# Fitting a nanobody to a strand and a helix of TonB

This site on the energy transducer TonB from Sphingomonadaceae poses a mixed chemical problem. A strand offers backbone hydrogen bonds, while a neighboring helix sets nonpolar surface among charged side chains that are costly to bury. All structures and binding effects here are inferred by computation, not observed.

Target sequence: MMKARHYYLSAIAALGALGIASPGQAADAAFEAKVVKLVTAFYSYPRSAELRQEEGRARVRIVIAGSGKPVSIELVESTGSQILDREAVRIPTKVGTYPAPPGGSAYTIIVPIRWKIS

Starting nanobody: QVQLVESGGGSVQPGGSLRLSCVVSGYTSILFTYGWFRQVPGKGLEWVSGIDLVWDKTYYADSVKGRFTISQDNAKNTVYLQMNSLKPEDTAMYYCAASTGVGIRGGLGRYWGKGTQVTVSS

Modelled complex:
Amino acid sequence: MMKARHYYLSAIAALGALGIASPGQAADAAFEAKVVKLVTAFYSYPRSAELRQEEGRARVRIVIAGSGKPVSIELVESTGSQILDREAVRIPTKVGTYPAPPGGSAYTIIVPIRWKIS
Amino acid sequence: QVQLVESGGGSVQPGGSLRLSCVVSGYTSILFTYGWFRQVPGKGLEWVSGIDLVWDKTYYADSVKGRFTISQDNAKNTVYLQMNSLKPEDTAMYYCAASTGVGIRGGLGRYWGKGTQVTVSS
Repeated sequence: MMKARHYYLSAIAALGALGIASPGQAADAAFEAKVVKLVTAFYSYPRSAELRQEEGRARVRIVIAGSGKPVSIELVESTGSQILDREAVRIPTKVGTYPAPPGGSAYTIIVPIRWKIS
Repeated sequence: QVQLVESGGGSVQPGGSLRLSCVVSGYTSILFTYGWFRQVPGKGLEWVSGIDLVWDKTYYADSVKGRFTISQDNAKNTVYLQMNSLKPEDTAMYYCAASTGVGIRGGLGRYWGKGTQVTVSS
């Protein structure tokens, strides 16, 4: 009895360690990938920031209502550039309405946005 | 490290005007929304007005629309609320607030001032 339970728990832990997700985590990951793809479609490098060679990574918290409407879009990690930070908040607003989150309730996602001069 | 300091409150008669000021200091480069809220003792906070620096838009509660004007002077790091045609129901403590983002439905206020009192009475 205890041996069978031990093996079952070990198998679940190993699968989790390999990044294999449960069905609920898979739905969240799929939704988050859609959000990132939508946000990525509106990436732009502000001309003035590009000319000044400003780079950085922002992290933006997006709260999406069960309907797909964005409730809030907040900068939670600054790039160090005011121009890039303004664009980081602006990009997710350009998406408009998002896909409805899994489970039908409000969903919080943090999206990284990176600017690098190539 | 962000500070907000309101001033310009006081007592006026109905129909009078006041201009509130909010001086913003500290790490202001991450602030993209400013707003004014008010509170009558024993009641919850009421959103009054906001200014969105991402889209350069101003917003007003229906109760103040046409009478109040929000504006910003970026060179002075100051936000203003011009209040005209004041009514007794405008009596409240007025708070300035700021945020690092935008709320699509106007939920603002990561940083708050201590407030300035406005009293409208005959």

Numbering is sequential along each chain, with no antibody scheme. At the start, the binder's CDR3 residues Thr100, Val102 and Ile104 pair backbones with target Leu75, Ile73 and Val71. On the helix, binder Phe32 in CDR1 rests against target Asp85, Arg86 and Val89, while binder Val54 and Trp55 in CDR2 together cover target Val89, Arg90 and Thr93.

Each round compares a binder mutation with the reference, the best design so far.

## Round 1: F32M

F32M scores far above the starting design and becomes the reference. Methionine keeps the ring's contacts with target Asp85, Arg86 and Val89 and also reaches Leu75. Its flexible chain probably fits better between helix and strand. Elsewhere, binder Ser29 trades packing for a backbone hydrogen bond to target Gln82, and binder Leu53 loses its bond to target Arg86.

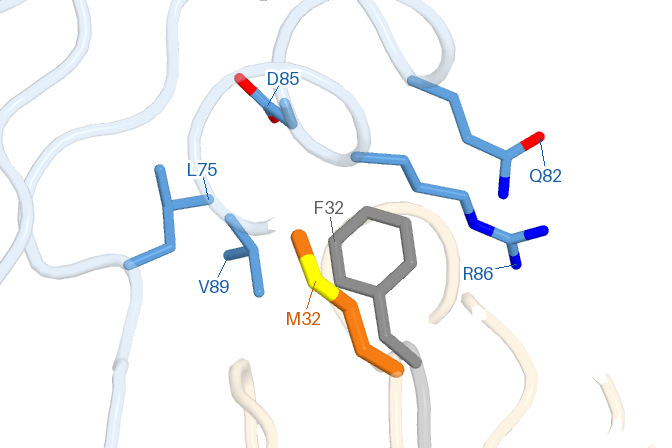
F32M, with the old side chain gray, the new one orange, and target Leu75, Gln82, Asp85, Arg86 and Val89 blue. The close-ups each come from a single predicted structure, whose polar contacts are dashed; the text goes by what most predictions agree on, which may be fewer bonds.

## Round 2: G103F

G103F is expected to hurt, so glycine stays. Glycine only grazes target Val71 and Ser72, and phenylalanine finds no lasting partner. Binder Ile104 gains contact with target Ile73 but loses its backbone bond to Val71, suggesting that the ring disturbs the strand pairing.

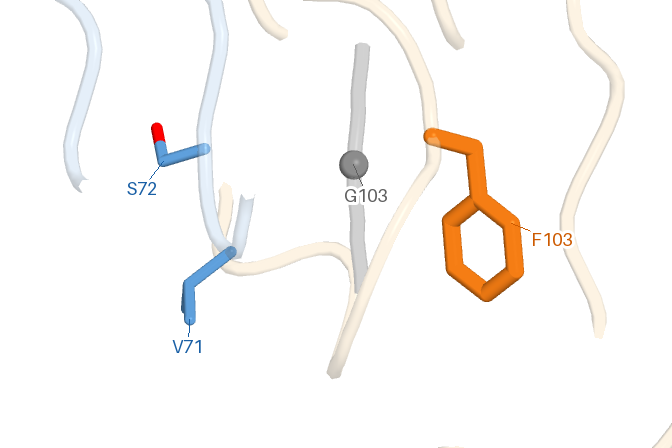
G103F beside target Val71 and Ser72.

## Round 3: W55F

With W55F the design is more likely to bind, by the model, and the mutation is carried forward. Both rings lie against target Arg90 and Thr93. The smaller one may settle there more easily, but the unchanged contacts do not explain the gain.

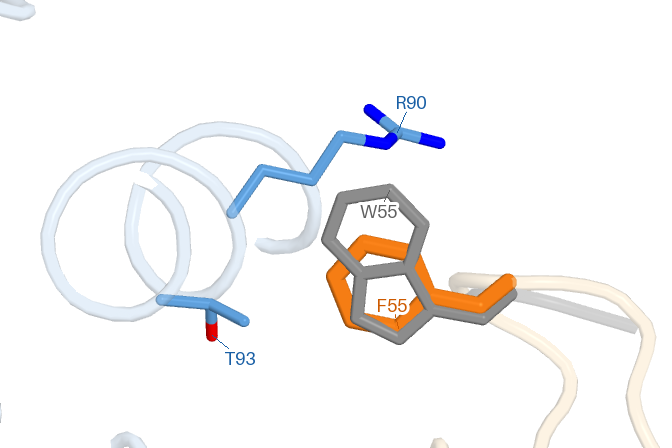
W55F with target Arg90 and Thr93.

## Round 4: M32F

M32F, which restores the original residue, scores far below the reference. Phenylalanine touches target Asp85 and Arg86 but misses Leu75 and Val89, and binder Ser29 loses its bond to target Gln82. Methionine stays, now favored with either ring at position 55.

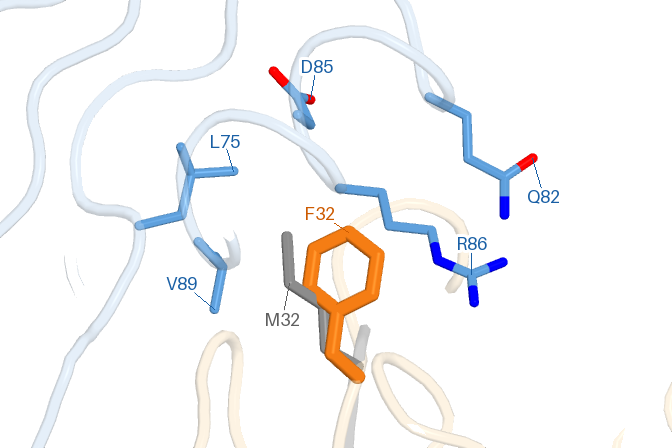
M32F among target Leu75, Gln82, Asp85, Arg86 and Val89.

## Round 5: G103T

G103T scores below the reference and is dropped. Threonine makes fuller contact with target Ser72 than glycine does, but binder Leu108 loses its own contact there. Since phenylalanine also fares worse, the loop may need glycine's small size or backbone freedom.

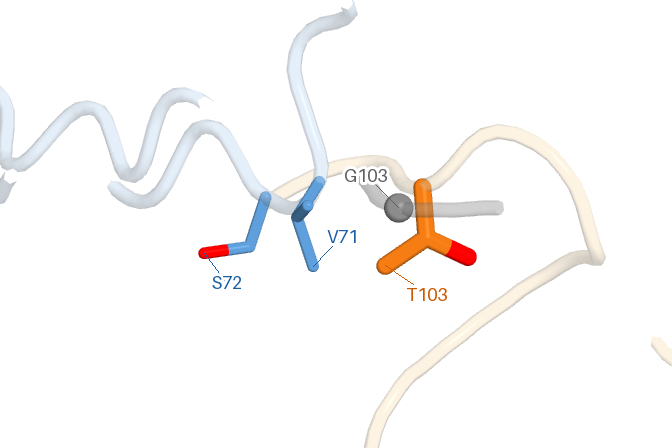
G103T beside target Val71 and Ser72.

## Round 6: V54D

V54D is expected to hurt badly and is not kept. Valine leans on target Arg90, where aspartate might seem a natural salt-bridge partner, yet the variant cannot be placed reliably on the target. Exchanging nonpolar packing for a partly buried charge is a plausible cause.

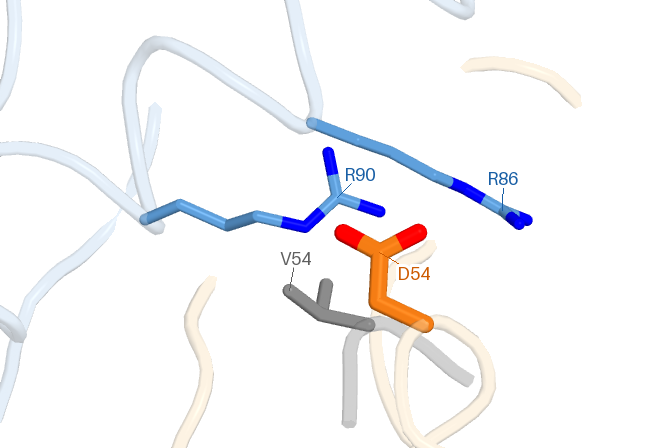
V54D laid onto the reference pose, with target Arg86 and Arg90.

## Round 7: L53D

By the model, L53D makes the nanobody less likely to bind, so leucine remains. Either residue only brushes target Arg86, and no salt bridge forms. The contacts leave the loss unexplained, but a nearby opposite charge evidently guarantees nothing.

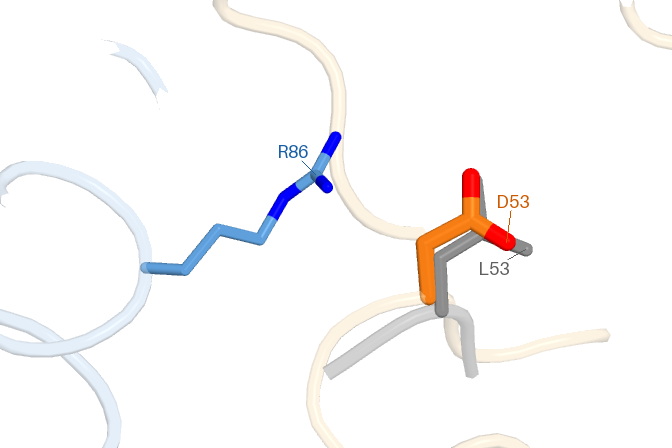
L53D near target Arg86.

## Round 8: G101P

G101P scores far below the reference and is discarded. Glycine sits lightly against target Ile73, Glu74, Leu75 and Val89, within the paired stretch of CDR3. The variant has no trustworthy bound structure, perhaps because proline's ring crowds this spot or bends the backbone out of register.

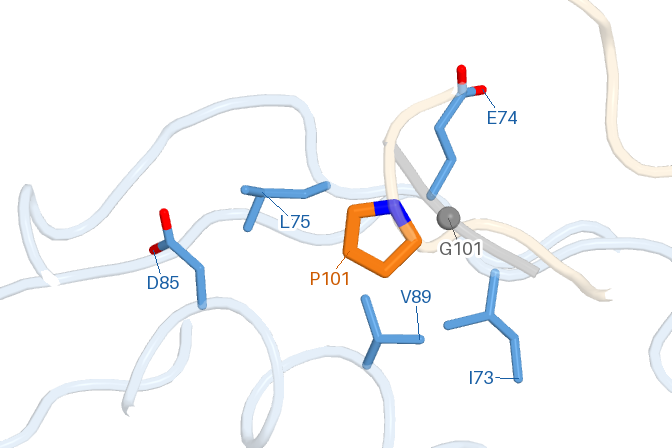
G101P laid onto the reference pose, with target Ile73, Glu74, Leu75, Asp85 and Val89.

## Round 9: I30R

I30R leaves the design much less likely to bind, by the model, and isoleucine is retained. Isoleucine skims target Ser78 and Asp85. Arginine presses on Ser78 without pairing with Asp85, while binder Leu108 leaves target Ser72. The added contact may not repay the cost of confining a long, charged chain.

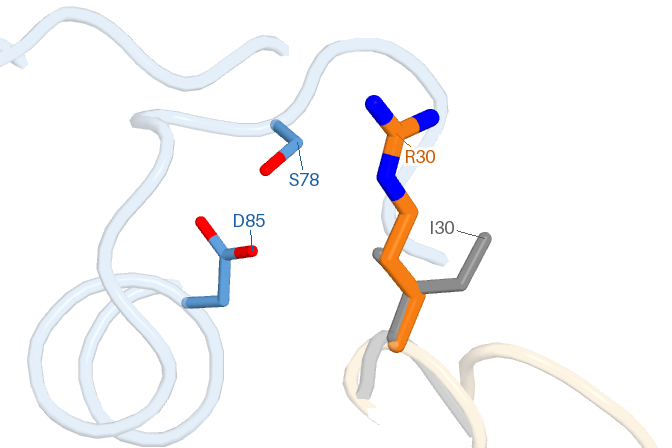
I30R with target Ser78 and Asp85.

## Round 10: T100V

T100V is expected to hurt, and the reference stands. Valine preserves the backbone pairing with target Leu75 and touches Glu74 as well, but it lacks the hydroxyl that threonine bonds to the Leu75 backbone. Binder Leu108 also loses target Ser72. Because valine and threonine are so alike in shape, the missing hydrogen bond is the likeliest cause.

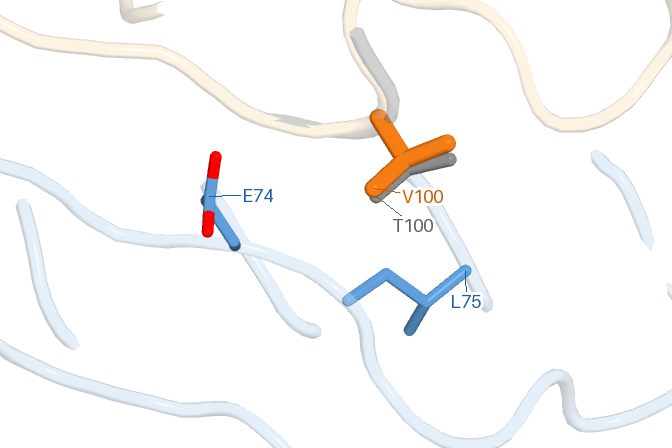
T100V beside target Glu74 and Leu75.

## Round 11: F55I

F55I scores far below the reference, so phenylalanine stays. Isoleucine fails to hold the ring's contacts with target Arg90 and Thr93, and CDR3 loses packing against target Val71 and Ser72. Hydrophobicity alone seems insufficient here. A flat ring can lie along an arginine as a branched chain cannot.

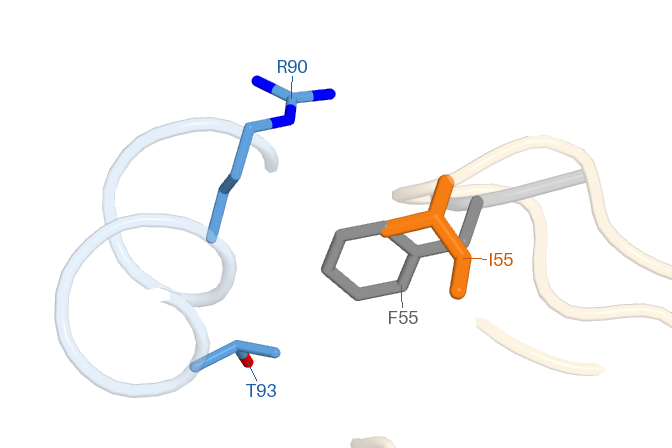
F55I with target Arg90 and Thr93.

## Round 12: T33A

T33A is expected to hurt considerably and is set aside. Neither residue keeps contact with the target, yet binder Thr100 loses its side-chain hydrogen bond to target Leu75. Binder Thr33 may therefore support the loops from within the nanobody.

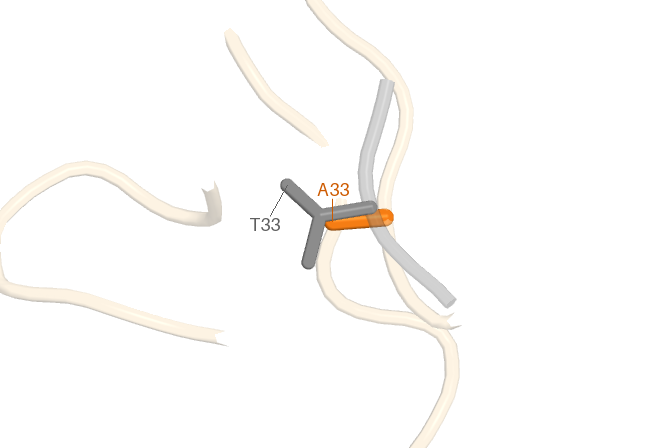
T33A, with no target residue close enough to draw.

## Round 13: R105P

R105P scores above the reference and is adopted. Neither arginine nor proline steadily touches the target, so the effect appears indirect. Binder Tyr27 gains a hydrogen bond to target Ser78, binder Ile30 meets target Leu75, and binder Leu108 shifts from target Ser72 to Glu74. Proline may stiffen CDR3 in a useful shape just beyond the paired stretch.

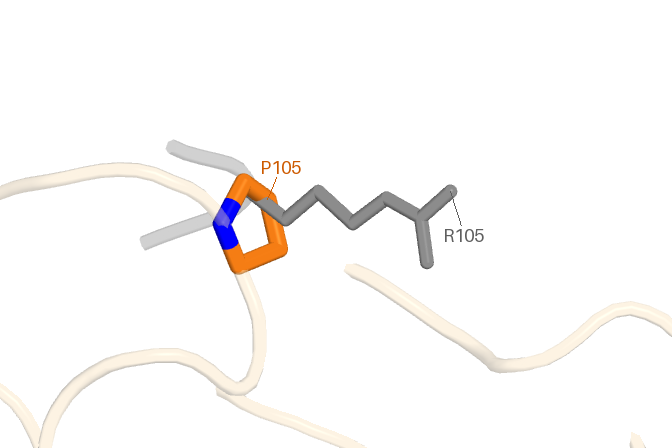
R105P, with no target residue near enough to show.

## Round 14: M32H

With M32H, binding is far less likely, by the model, and methionine is kept. Methionine spans target Leu75, Asp85, Arg86 and Val89, whereas the histidine variant has no dependable placement. Histidine shares phenylalanine's rigidity and adds polarity, reinforcing the inference that this space suits a flexible, nonpolar chain.

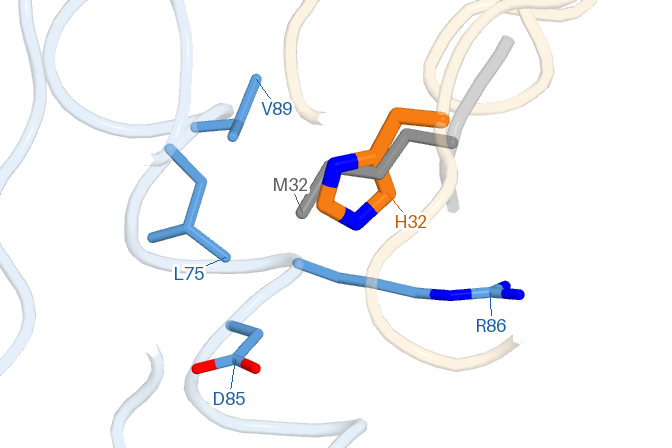
M32H laid onto the reference pose, with target Leu75, Asp85, Arg86 and Val89.

## Round 15: Y27S

Y27S scores about level with the reference, which keeps tyrosine. Serine gives up the hydrogen bond to target Ser78 and makes no stable replacement. That bond seems to be worth little, possibly because water can satisfy the same groups.

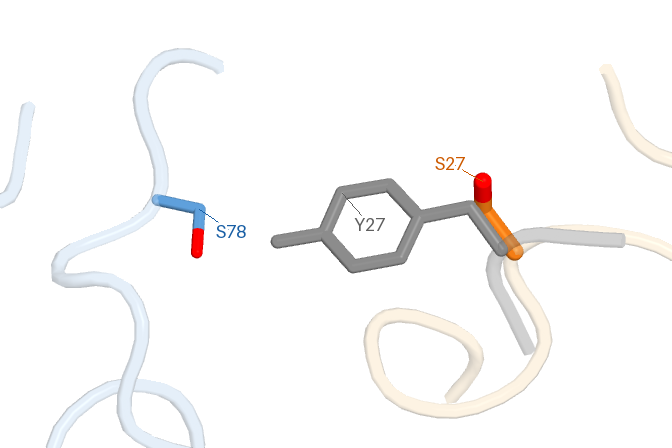
Y27S near target Ser78.

## Round 16: F55S

F55S is expected to hurt severely and is rejected. Serine loses the packing against target Arg90 and Thr93. Although binder Thr100 gains a hydrogen bond to target Glu74, binder Ser29 and Leu108 lose their links to target Gln82 and Glu74. As with isoleucine, removing the ring appears to unsettle the wider interface.

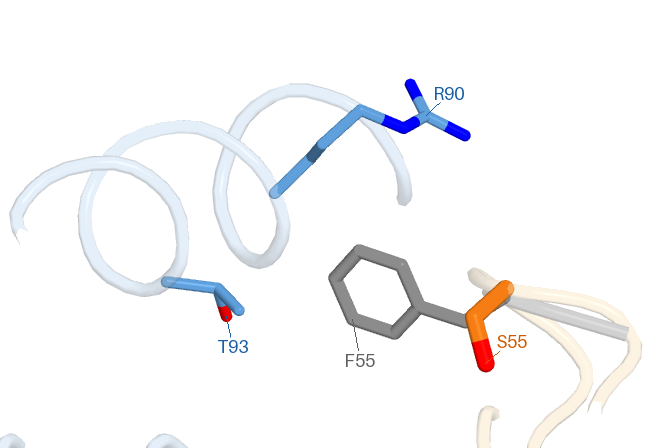
F55S with target Arg90 and Thr93.

## The resulting design: F32M+W55F+R105P

The best design carries F32M+W55F+R105P. It scores far above the start, and its interface is predicted with confidence.

Final sequence: QVQLVESGGGSVQPGGSLRLSCVVSGYTSILMTYGWFRQVPGKGLEWVSGIDLVFDKTYYADSVKGRFTISQDNAKNTVYLQMNSLKPEDTAMYYCAASTGVGIPGGLGRYWGKGTQVTVSS

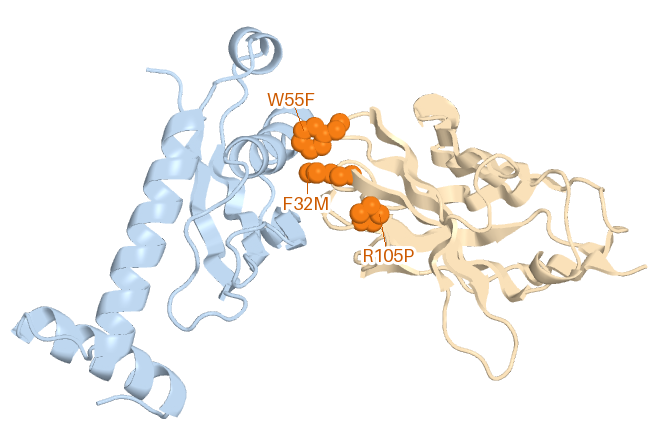
The final complex, with the target pale blue, the binder pale orange and the side chains of F32M+W55F+R105P as orange spheres.

## What this target wants from a binder

Along the strand, the predictions favor CDR3 backbone pairing through binder Thr100, Val102 and Ile104. They prefer threonine's hydroxyl at binder position 100 and glycine at 101 and 103. Proline is expected to help at 105, outside the pairing, and to hurt greatly at 101, within it.

On the helix, they favor flexible, nonpolar Met32 in the binder, bridging target Val89 and Leu75, and an aromatic ring at binder position 55 against target Arg90 and Thr93, with phenylalanine ahead of tryptophan. Binder Val54 is worth keeping for its packing and Thr33 for its apparent supporting role, while Tyr27 matters less.

The predictions argue against rings at binder position 32, nonaromatic side chains at 55, added bulk within the paired stretch, and charges placed at 30, 53 or 54 merely because the target has an opposite charge nearby.